Mutations in an antibody Fv designed against a bacterial DUF2267 domain-containing protein

Target sequence: MPFPSEYQRATDHFCAFLTEVRDRCGYGSSHQAYTTVQGVFQVFRCRLSLADAIRFAGALPVGMRALFIADWDPDEERLPFIDHAQMNCEVSQLRSEHNFSTRTAIEEVATCLWLHVDREKLEAVLAKLPTAAADFWSPV

Starting Fv, with its heavy chain (HC) and light chain (LC) each numbered sequentially: VH: EVQLLESGGGLVQPGGSLRLSCAASGFKFSLYSMGWVRQAPGKGLEWVSSIKSNGGSTYYADSVKGRFTISRDNSKNTLYLQMNSLRAEDTAVYYCAKSLSRIVPGAFAYWGQGTLVTVSS VL: DIQMTQSPSSLSASVGDRVTITCRASQYVFFASNWYQQKPGKAPKLLIYSATVLRSGVPSRFSGSGSGTDFTLTISSLQPEDFATYYCQQGYSKPLTFGQGTKVEIK

Predicted complex (target, then binder):
Amino acid sequence: MPFPSEYQRATDHFCAFLTEVRDRCGYGSSHQAYTTVQGVFQVFRCRLSLADAIRFAGALPVGMRALFIADWDPDEERLPFIDHAQMNCEVSQLRSEHNFSTRTAIEEVATCLWLHVDREKLEAVLAKLPTAAADFWSPV
Amino acid sequence: EVQLLESGGGLVQPGGSLRLSCAASGFKFSLYSMGWVRQAPGKGLEWVSSIKSNGGSTYYADSVKGRFTISRDNSKNTLYLQMNSLRAEDTAVYYCAKSLSRIVPGAFAYWGQGTLVTVSS
Amino acid sequence: DIQMTQSPSSLSASVGDRVTITCRASQYVFFASNWYQQKPGKAPKLLIYSATVLRSGVPSRFSGSGSGTDFTLTISSLQPEDFATYYCQQGYSKPLTFGQGTKVEIK
Repeated sequence: MPFPSEYQRATDHFCAFLTEVRDRCGYGSSHQAYTTVQGVFQVFRCRLSLADAIRFAGALPVGMRALFIADWDPDEERLPFIDHAQMNCEVSQLRSEHNFSTRTAIEEVATCLWLHVDREKLEAVLAKLPTAAADFWSPV
Repeated sequence: EVQLLESGGGLVQPGGSLRLSCAASGFKFSLYSMGWVRQAPGKGLEWVSSIKSNGGSTYYADSVKGRFTISRDNSKNTLYLQMNSLRAEDTAVYYCAKSLSRIVPGAFAYWGQGTLVTVSS
Repeated sequence: DIQMTQSPSSLSASVGDRVTITCRASQYVFFASNWYQQKPGKAPKLLIYSATVLRSGVPSRFSGSGSGTDFTLTISSLQPEDFATYYCQQGYSKPLTFGQGTKVEIK
């Protein structure tokens, strides 16, 4: 029996997603796209209850789900949702040693995410989360 | 919950050395950047130094650069400040500080009670 | 280096008064301005981060506003426990810098 197709294609799917992010944001490398997606996920994740974060992660493809959960301190103080401009500043400052600044990183990653997920599944999950969580993922 | 306990302060002569320690508990110390902030008697707050979670990057105020060395031991959940060539103007209460979260590293939400360093002849 | 300049350096107020403290950054710091309260002999306490966001457990009479270079801390109705020194601080770039402080005293 071959492995389930979701796991067999996980790396290629994740790399295609990062390539889309790289190209839309004008990054010079896939590593910049990777760290940007990581930052956007970390900024979003710290605003959800553990239960809601797990529900959201379940709507993601395998590679994105793994990145979403990685390097997580679930006991960290939960932050409120705030303006996209402020949260984009947080994403930028998470990567300050790598010296990039994209003031629309959240919106660009959101646009790419919707192209690379099961739309019905993600919509169903976001409908059960706080309104601010759905607004976070509004594409450009 | 998050606790930070500084130790190693005391009286030292100008030109002397002192090593401060900060014992951390209640959080995953190895994931967070840490810092030292000082306050001279009757004066305001001054950032002294910060260190990244893996110890790979260290940062210093110009007033202490070349004399102070920040370090950490993630296996012991301990932050250190080695202070050499001490001067009278280094007299202060030294606070160990942790950011609110990994997401907002520039906002210090957790502080120890401080340890007093006095540099006097 | 980014200087943070607070105004006023001190003020006298009565319980129930509205108190406003301002802070100006010498360079653009976006939303990375934080506010601390400190009582004598105690460590600073973070009240407001990212210019406007009230830290969990801080009374709602505290609020922050501003972006860029001009920031304000407001206490809507001063309480006895609010007599303290207040500091602004930029968290945007190293060296991180604090304002000189504003002492709020009982009238």

All structures and binding effects described here came from computation rather than experiment.

The first round changed Y to G at HC position 32, L to Y at HC position 100 and S to Y at HC position 101, and predicted binding was greatly reduced. Originally, HC Y32 in CDR-H1 hydrogen-bonded to target D73 and lay against target E76, while HC L100 and S101 in CDR-H3 rested on target L79 and E76, respectively. The mutant could not be placed on the target with confidence, so no single mutation could be blamed. The starting design was retained.

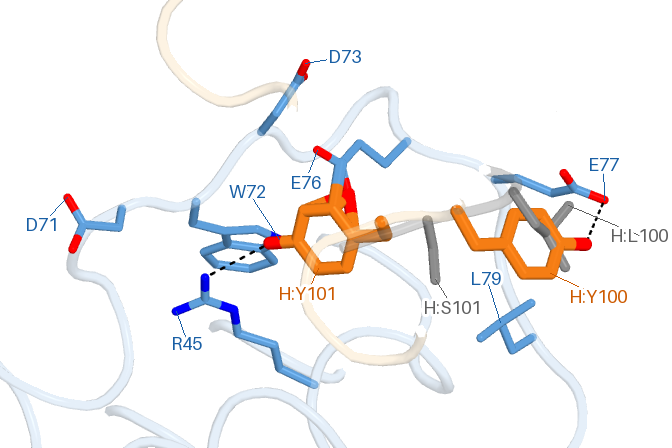
HC S to Y at position 101 and L to Y at position 100 near target D73, E76 and L79, with old side chains in gray, new ones in orange and target residues in blue. Throughout, dashed lines are the polar contacts of just the one model drawn; the text counts only contacts that most of the models share.

Changing F to D at LC position 30, in CDR-L1, came out far ahead in the prediction. The phenylalanine had packed against target R103, whereas the aspartate lay against target C89. An acid might suit the neighborhood of an arginine, but no salt bridge appeared, and the contacts did not explain so large a gain. This became the best design so far.

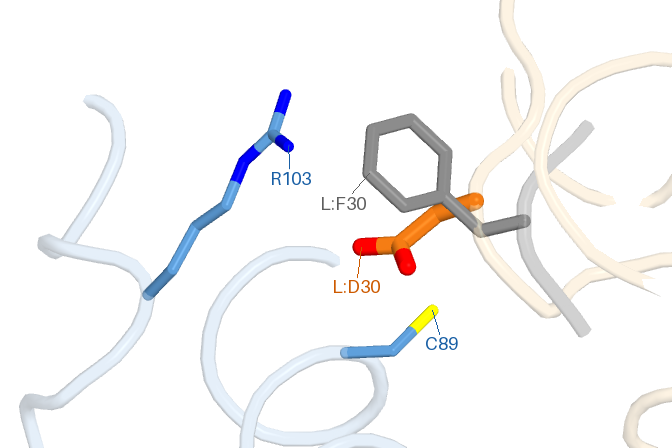
LC F to D at position 30, with target C89 and R103.

Next, Y to L at LC position 92, in CDR-L3, was predicted to be harmful. The tyrosine had packed on target Q93, which the leucine only grazed, suggesting that the ring's reach mattered. HC S101 gained packing on target E76, but HC I103 lost its contact with target E90. The tyrosine stayed.

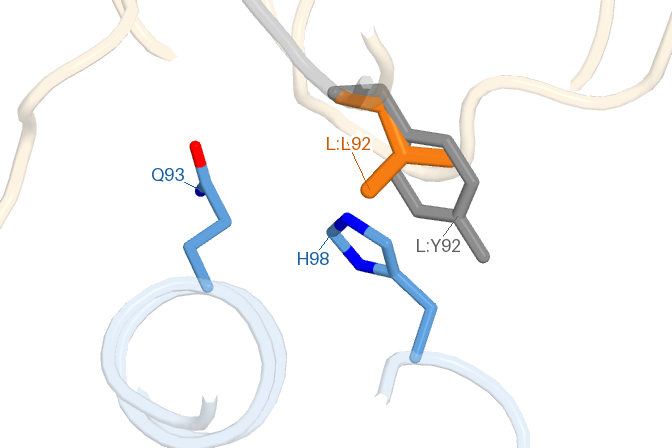
LC Y to L at position 92, with target Q93 and H98.

With K to R at HC position 28, in CDR-H1, predicted binding was essentially unchanged. Both side chains packed on target D73, and the arginine added a salt bridge to it. The two basic residues seemed interchangeable beside this acidic loop, and the mutation was not kept.

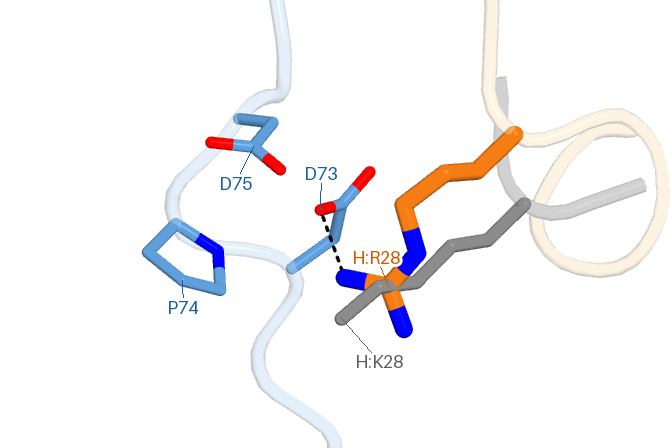
HC K to R at position 28, with target D73, P74 and D75.

Replacing R with Q at HC position 102, in CDR-H3, improved predicted binding. The arginine had hydrogen-bonded to the backbone of target D71, but its positive charge sat close to target R45. The neutral glutamine bonded to the backbone of both target D71 and D73, its own backbone bonded to target E76, and HC L31 gained packing on target D71. The benefit probably came from removing repulsion while preserving hydrogen bonding. The mutation was carried forward.

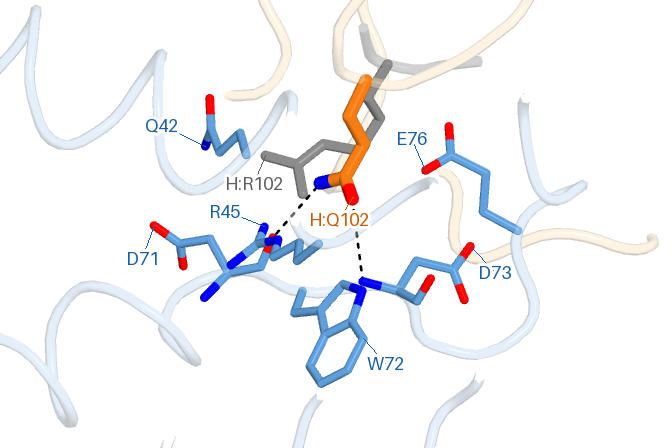
HC R to Q at position 102, with target R45, D71, D73 and E76.

The sixth round combined Y to F at HC position 32, Y to R at LC position 28 and G to D at LC position 91, and it came out behind in the prediction. HC F32 packed on target D73 and E76 but lacked the hydroxyl that had bonded to both. LC R28 exchanged a hydrogen bond to target R103 for a nearby like charge. LC D91 made a backbone hydrogen bond to target Q93, which the glycine had scarcely touched. Other contacts shifted in both directions. The lost bonds and added repulsion were plausible costs, though they could not be separated, and all three mutations were dropped.

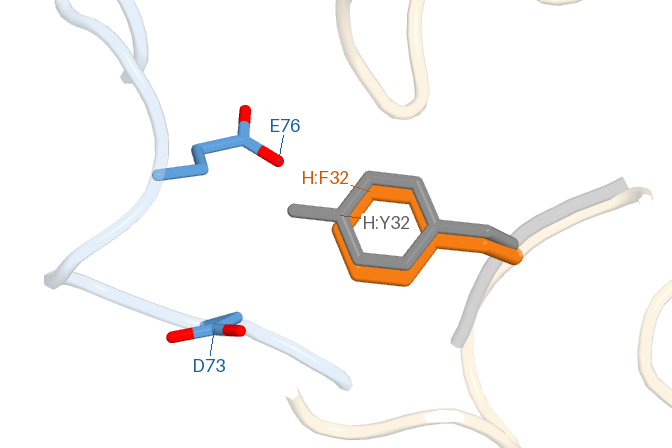
HC Y to F at position 32, with target D73 and E76.

The variant with F to L at LC position 31, in CDR-L1, was expected to be a weaker binder. The phenylalanine had covered target A85, Q86 and C89 on a helix, while the leucine reached only Q86 and C89. HC Q102 also lost its bond to the backbone of target D73. A broad ring apparently suited this surface better, and it was retained.

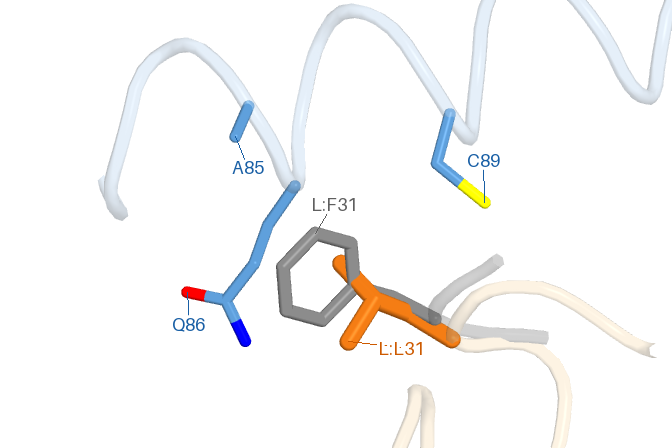
LC F to L at position 31, with target A85, Q86 and C89.

Pairing V to D at HC position 104 with F to E at LC position 31 was predicted to be very harmful. HC V104 had brushed target L79 and E90, but the aspartate held no stable contact, and LC E31 packed only on target Q86. Lost coverage of the helix and an acid placed near target E90 may both have contributed. Neither mutation was kept.

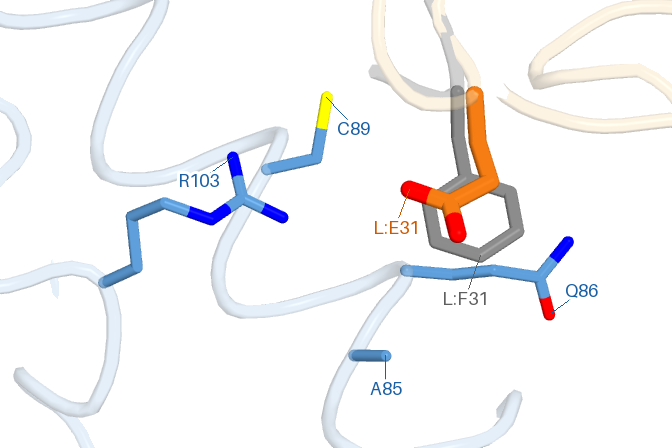
LC F to E at position 31, with target A85, Q86, C89 and R103.

In the ninth round, V to L at HC position 104 and A to V at HC position 107, both in CDR-H3, came out ahead in the prediction. The longer leucine turned a glancing contact with target E90 into packing, and HC S101 gained a hydrogen bond to target E76. HC position 107 had no stable target contact before or after, although it could have influenced the loop's shape. The credit could not be divided, and both mutations entered the best design so far.

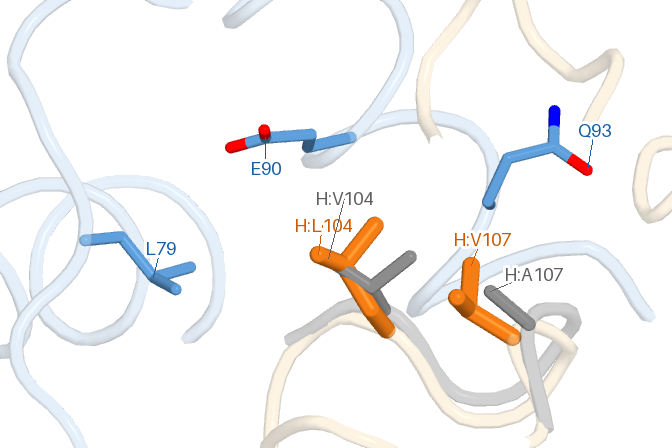
HC V to L at position 104 and A to V at position 107, with target L79, E90 and Q93.

Predicted binding was sharply reduced by S to W at HC position 101, P to I at HC position 105 and Y to N at LC position 49. The tryptophan gave up the serine's bond to target E76 and packed on target C46, L79 and E90, while HC I103 lost C46 and L79, as though crowded out. HC Y32 also lost its bond to target E76. The other two mutations removed light contacts, those of HC P105 with target L94 and of LC Y49 with target L79 and P80. The set was discarded.

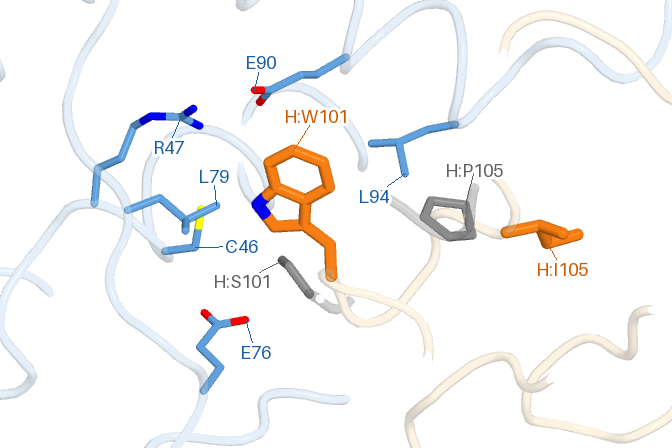
HC S to W at position 101 and P to I at position 105, with target C46, E76, L79, E90 and L94.

Together, I to E at HC position 103 and Y to H at LC position 28 were predicted to be harmless, though no better. The isoleucine had packed among target Q42, V43, C46, L79, E90 and L94. The glutamate kept only the first three and brought a like charge near target E76. LC H28 lost the bond to target R103, and HC K52 and Y59 lost their links to target E97. LC A32 gained packing on target Q93, but the contacts did not explain why so many losses were tolerated. The pair was not adopted.

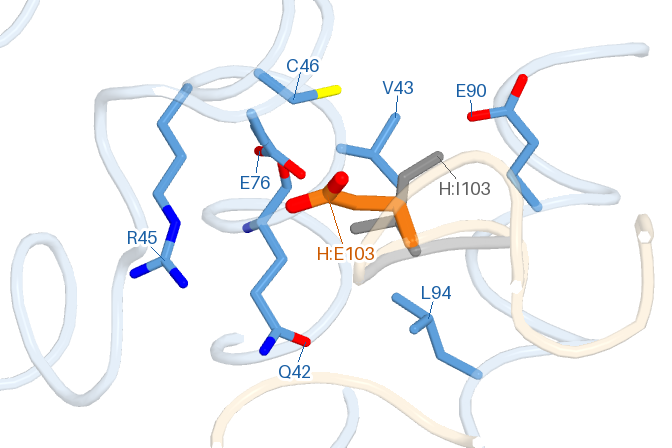
HC I to E at position 103, with target Q42, V43, C46 and E76.

The design with I to L at HC position 103 and Y to R at LC position 92 was expected to bind more weakly. HC L103 kept the isoleucine's contacts except target L79. LC R92 left target Q93 and only skimmed target S92 and S96, and HC S101 lost its bond to target E76. Since replacing LC Y92 alone had already been unfavorable in the prediction, losing that ring was a plausible cause. Both mutations were set aside.

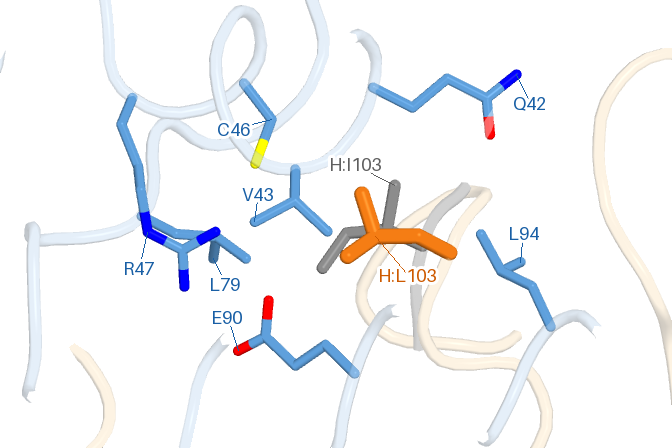
HC I to L at position 103, with target Q42, V43, C46, L79, E90 and L94.

A change from Y to K at LC position 49, in the framework, came out behind in the prediction. The tyrosine had lightly touched target L79 and P80, and the lysine only L79. Despite some new packing elsewhere, HC L100 lost target L79, HC S101 its bond to target E76, and LC R55 its salt bridge with target E77. The tyrosine, which may have supported these neighbors, was kept.

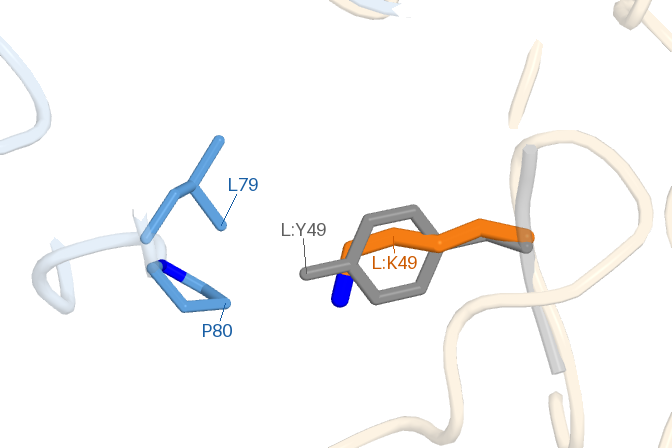
LC Y to K at position 49, with target L79 and P80.

Substituting T with N at LC position 52, in CDR-L2, left predicted binding about the same. Both small polar side chains hydrogen-bonded to target Q86, so either seemed adequate. The threonine remained.

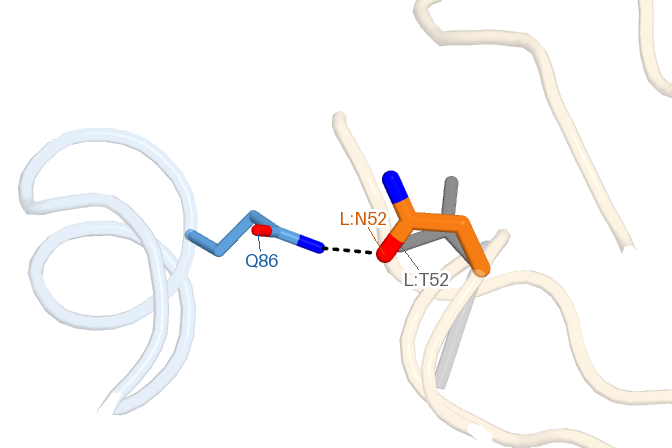
LC T to N at position 52, with target Q86.

The fifteenth round changed Y to H at HC position 32, I to V at HC position 103 and S to L at LC position 33, and was predicted to be helpful. HC H32 kept the hydrogen bond to target D73 and packed on target E76 instead of bonding to it. The smaller HC V103 retained target Q42, V43, C46 and L94 while releasing L79 and E90. LC position 33 made no stable target contact in either form. These contacts offered no clear reason for the gain, and all three mutations were carried forward together.

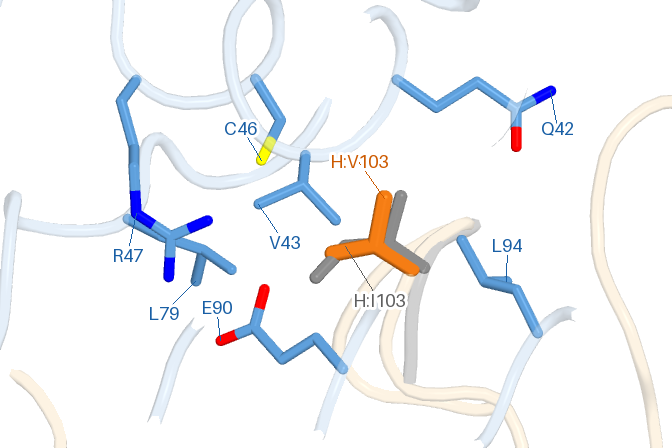
HC I to V at position 103, with target Q42, V43, C46, L79, E90 and L94.

Changing S to A at both HC position 99 and HC position 101 left predicted binding unchanged. HC position 99 had no stable target contact either way. HC A101 still packed on target L79 but lost the bond to target E76, suggesting that small size mattered more there than the hydroxyl. Both serines were retained.

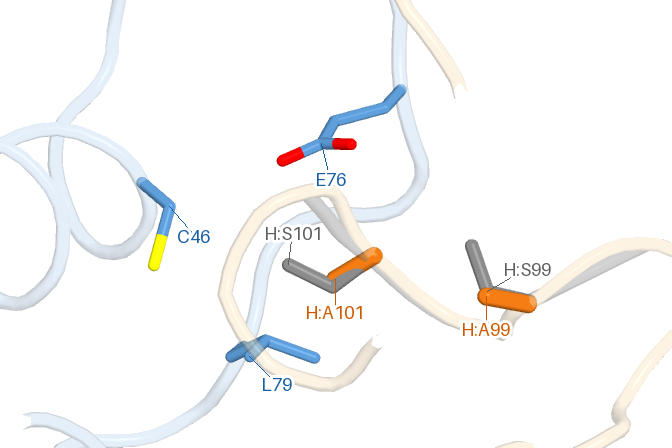
HC S to A at positions 99 and 101, with target C46, E76 and L79.

The best design overall was that of the fifteenth round, which had a confidently modelled interface and was expected to be a much stronger binder than the start. It carried H32, Q102, V103, L104 and V107 in the HC, and D30 and L33 in the LC.

Final sequence: VH: EVQLLESGGGLVQPGGSLRLSCAASGFKFSLHSMGWVRQAPGKGLEWVSSIKSNGGSTYYADSVKGRFTISRDNSKNTLYLQMNSLRAEDTAVYYCAKSLSQVLPGVFAYWGQGTLVTVSS VL: DIQMTQSPSSLSASVGDRVTITCRASQYVDFALNWYQQKPGKAPKLLIYSATVLRSGVPSRFSGSGSGTDFTLTISSLQPEDFATYYCQQGYSKPLTFGQGTKVEIK

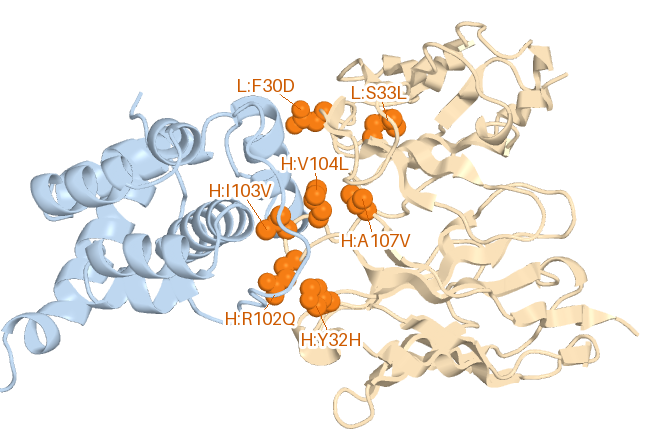
The final complex, with the target in pale blue, the binder in pale orange and side chains differing from the start as orange spheres.

Along the target's acidic loop from D71 to E77, the predictions favored basic and hydrogen-bonding partners: K or R at HC 28, a polar ring at HC 32, and HC Y110 and LC R55 facing target E77. HC 102, near target R45, did better with neutral glutamine than with arginine. Against the target's helices, the favored design placed valine at HC 103 on V43, C46 and L94, although that position was fairly tolerant, and leucine at HC 104 on E90. Aromatic rings were preferred at LC 31 and LC 92, over target A85 to C89 and Q93, and at LC 49, but aspartate was strongly preferred to phenylalanine at LC 30. Small polar residues at LC 52 served target Q86, while HC K52 and Y59 held target E97. On the less certain evidence of combined mutations, the predictions argued against bulky side chains at HC 101, acids at HC 104 or LC 31, and a positive charge at LC 28 beside target R103.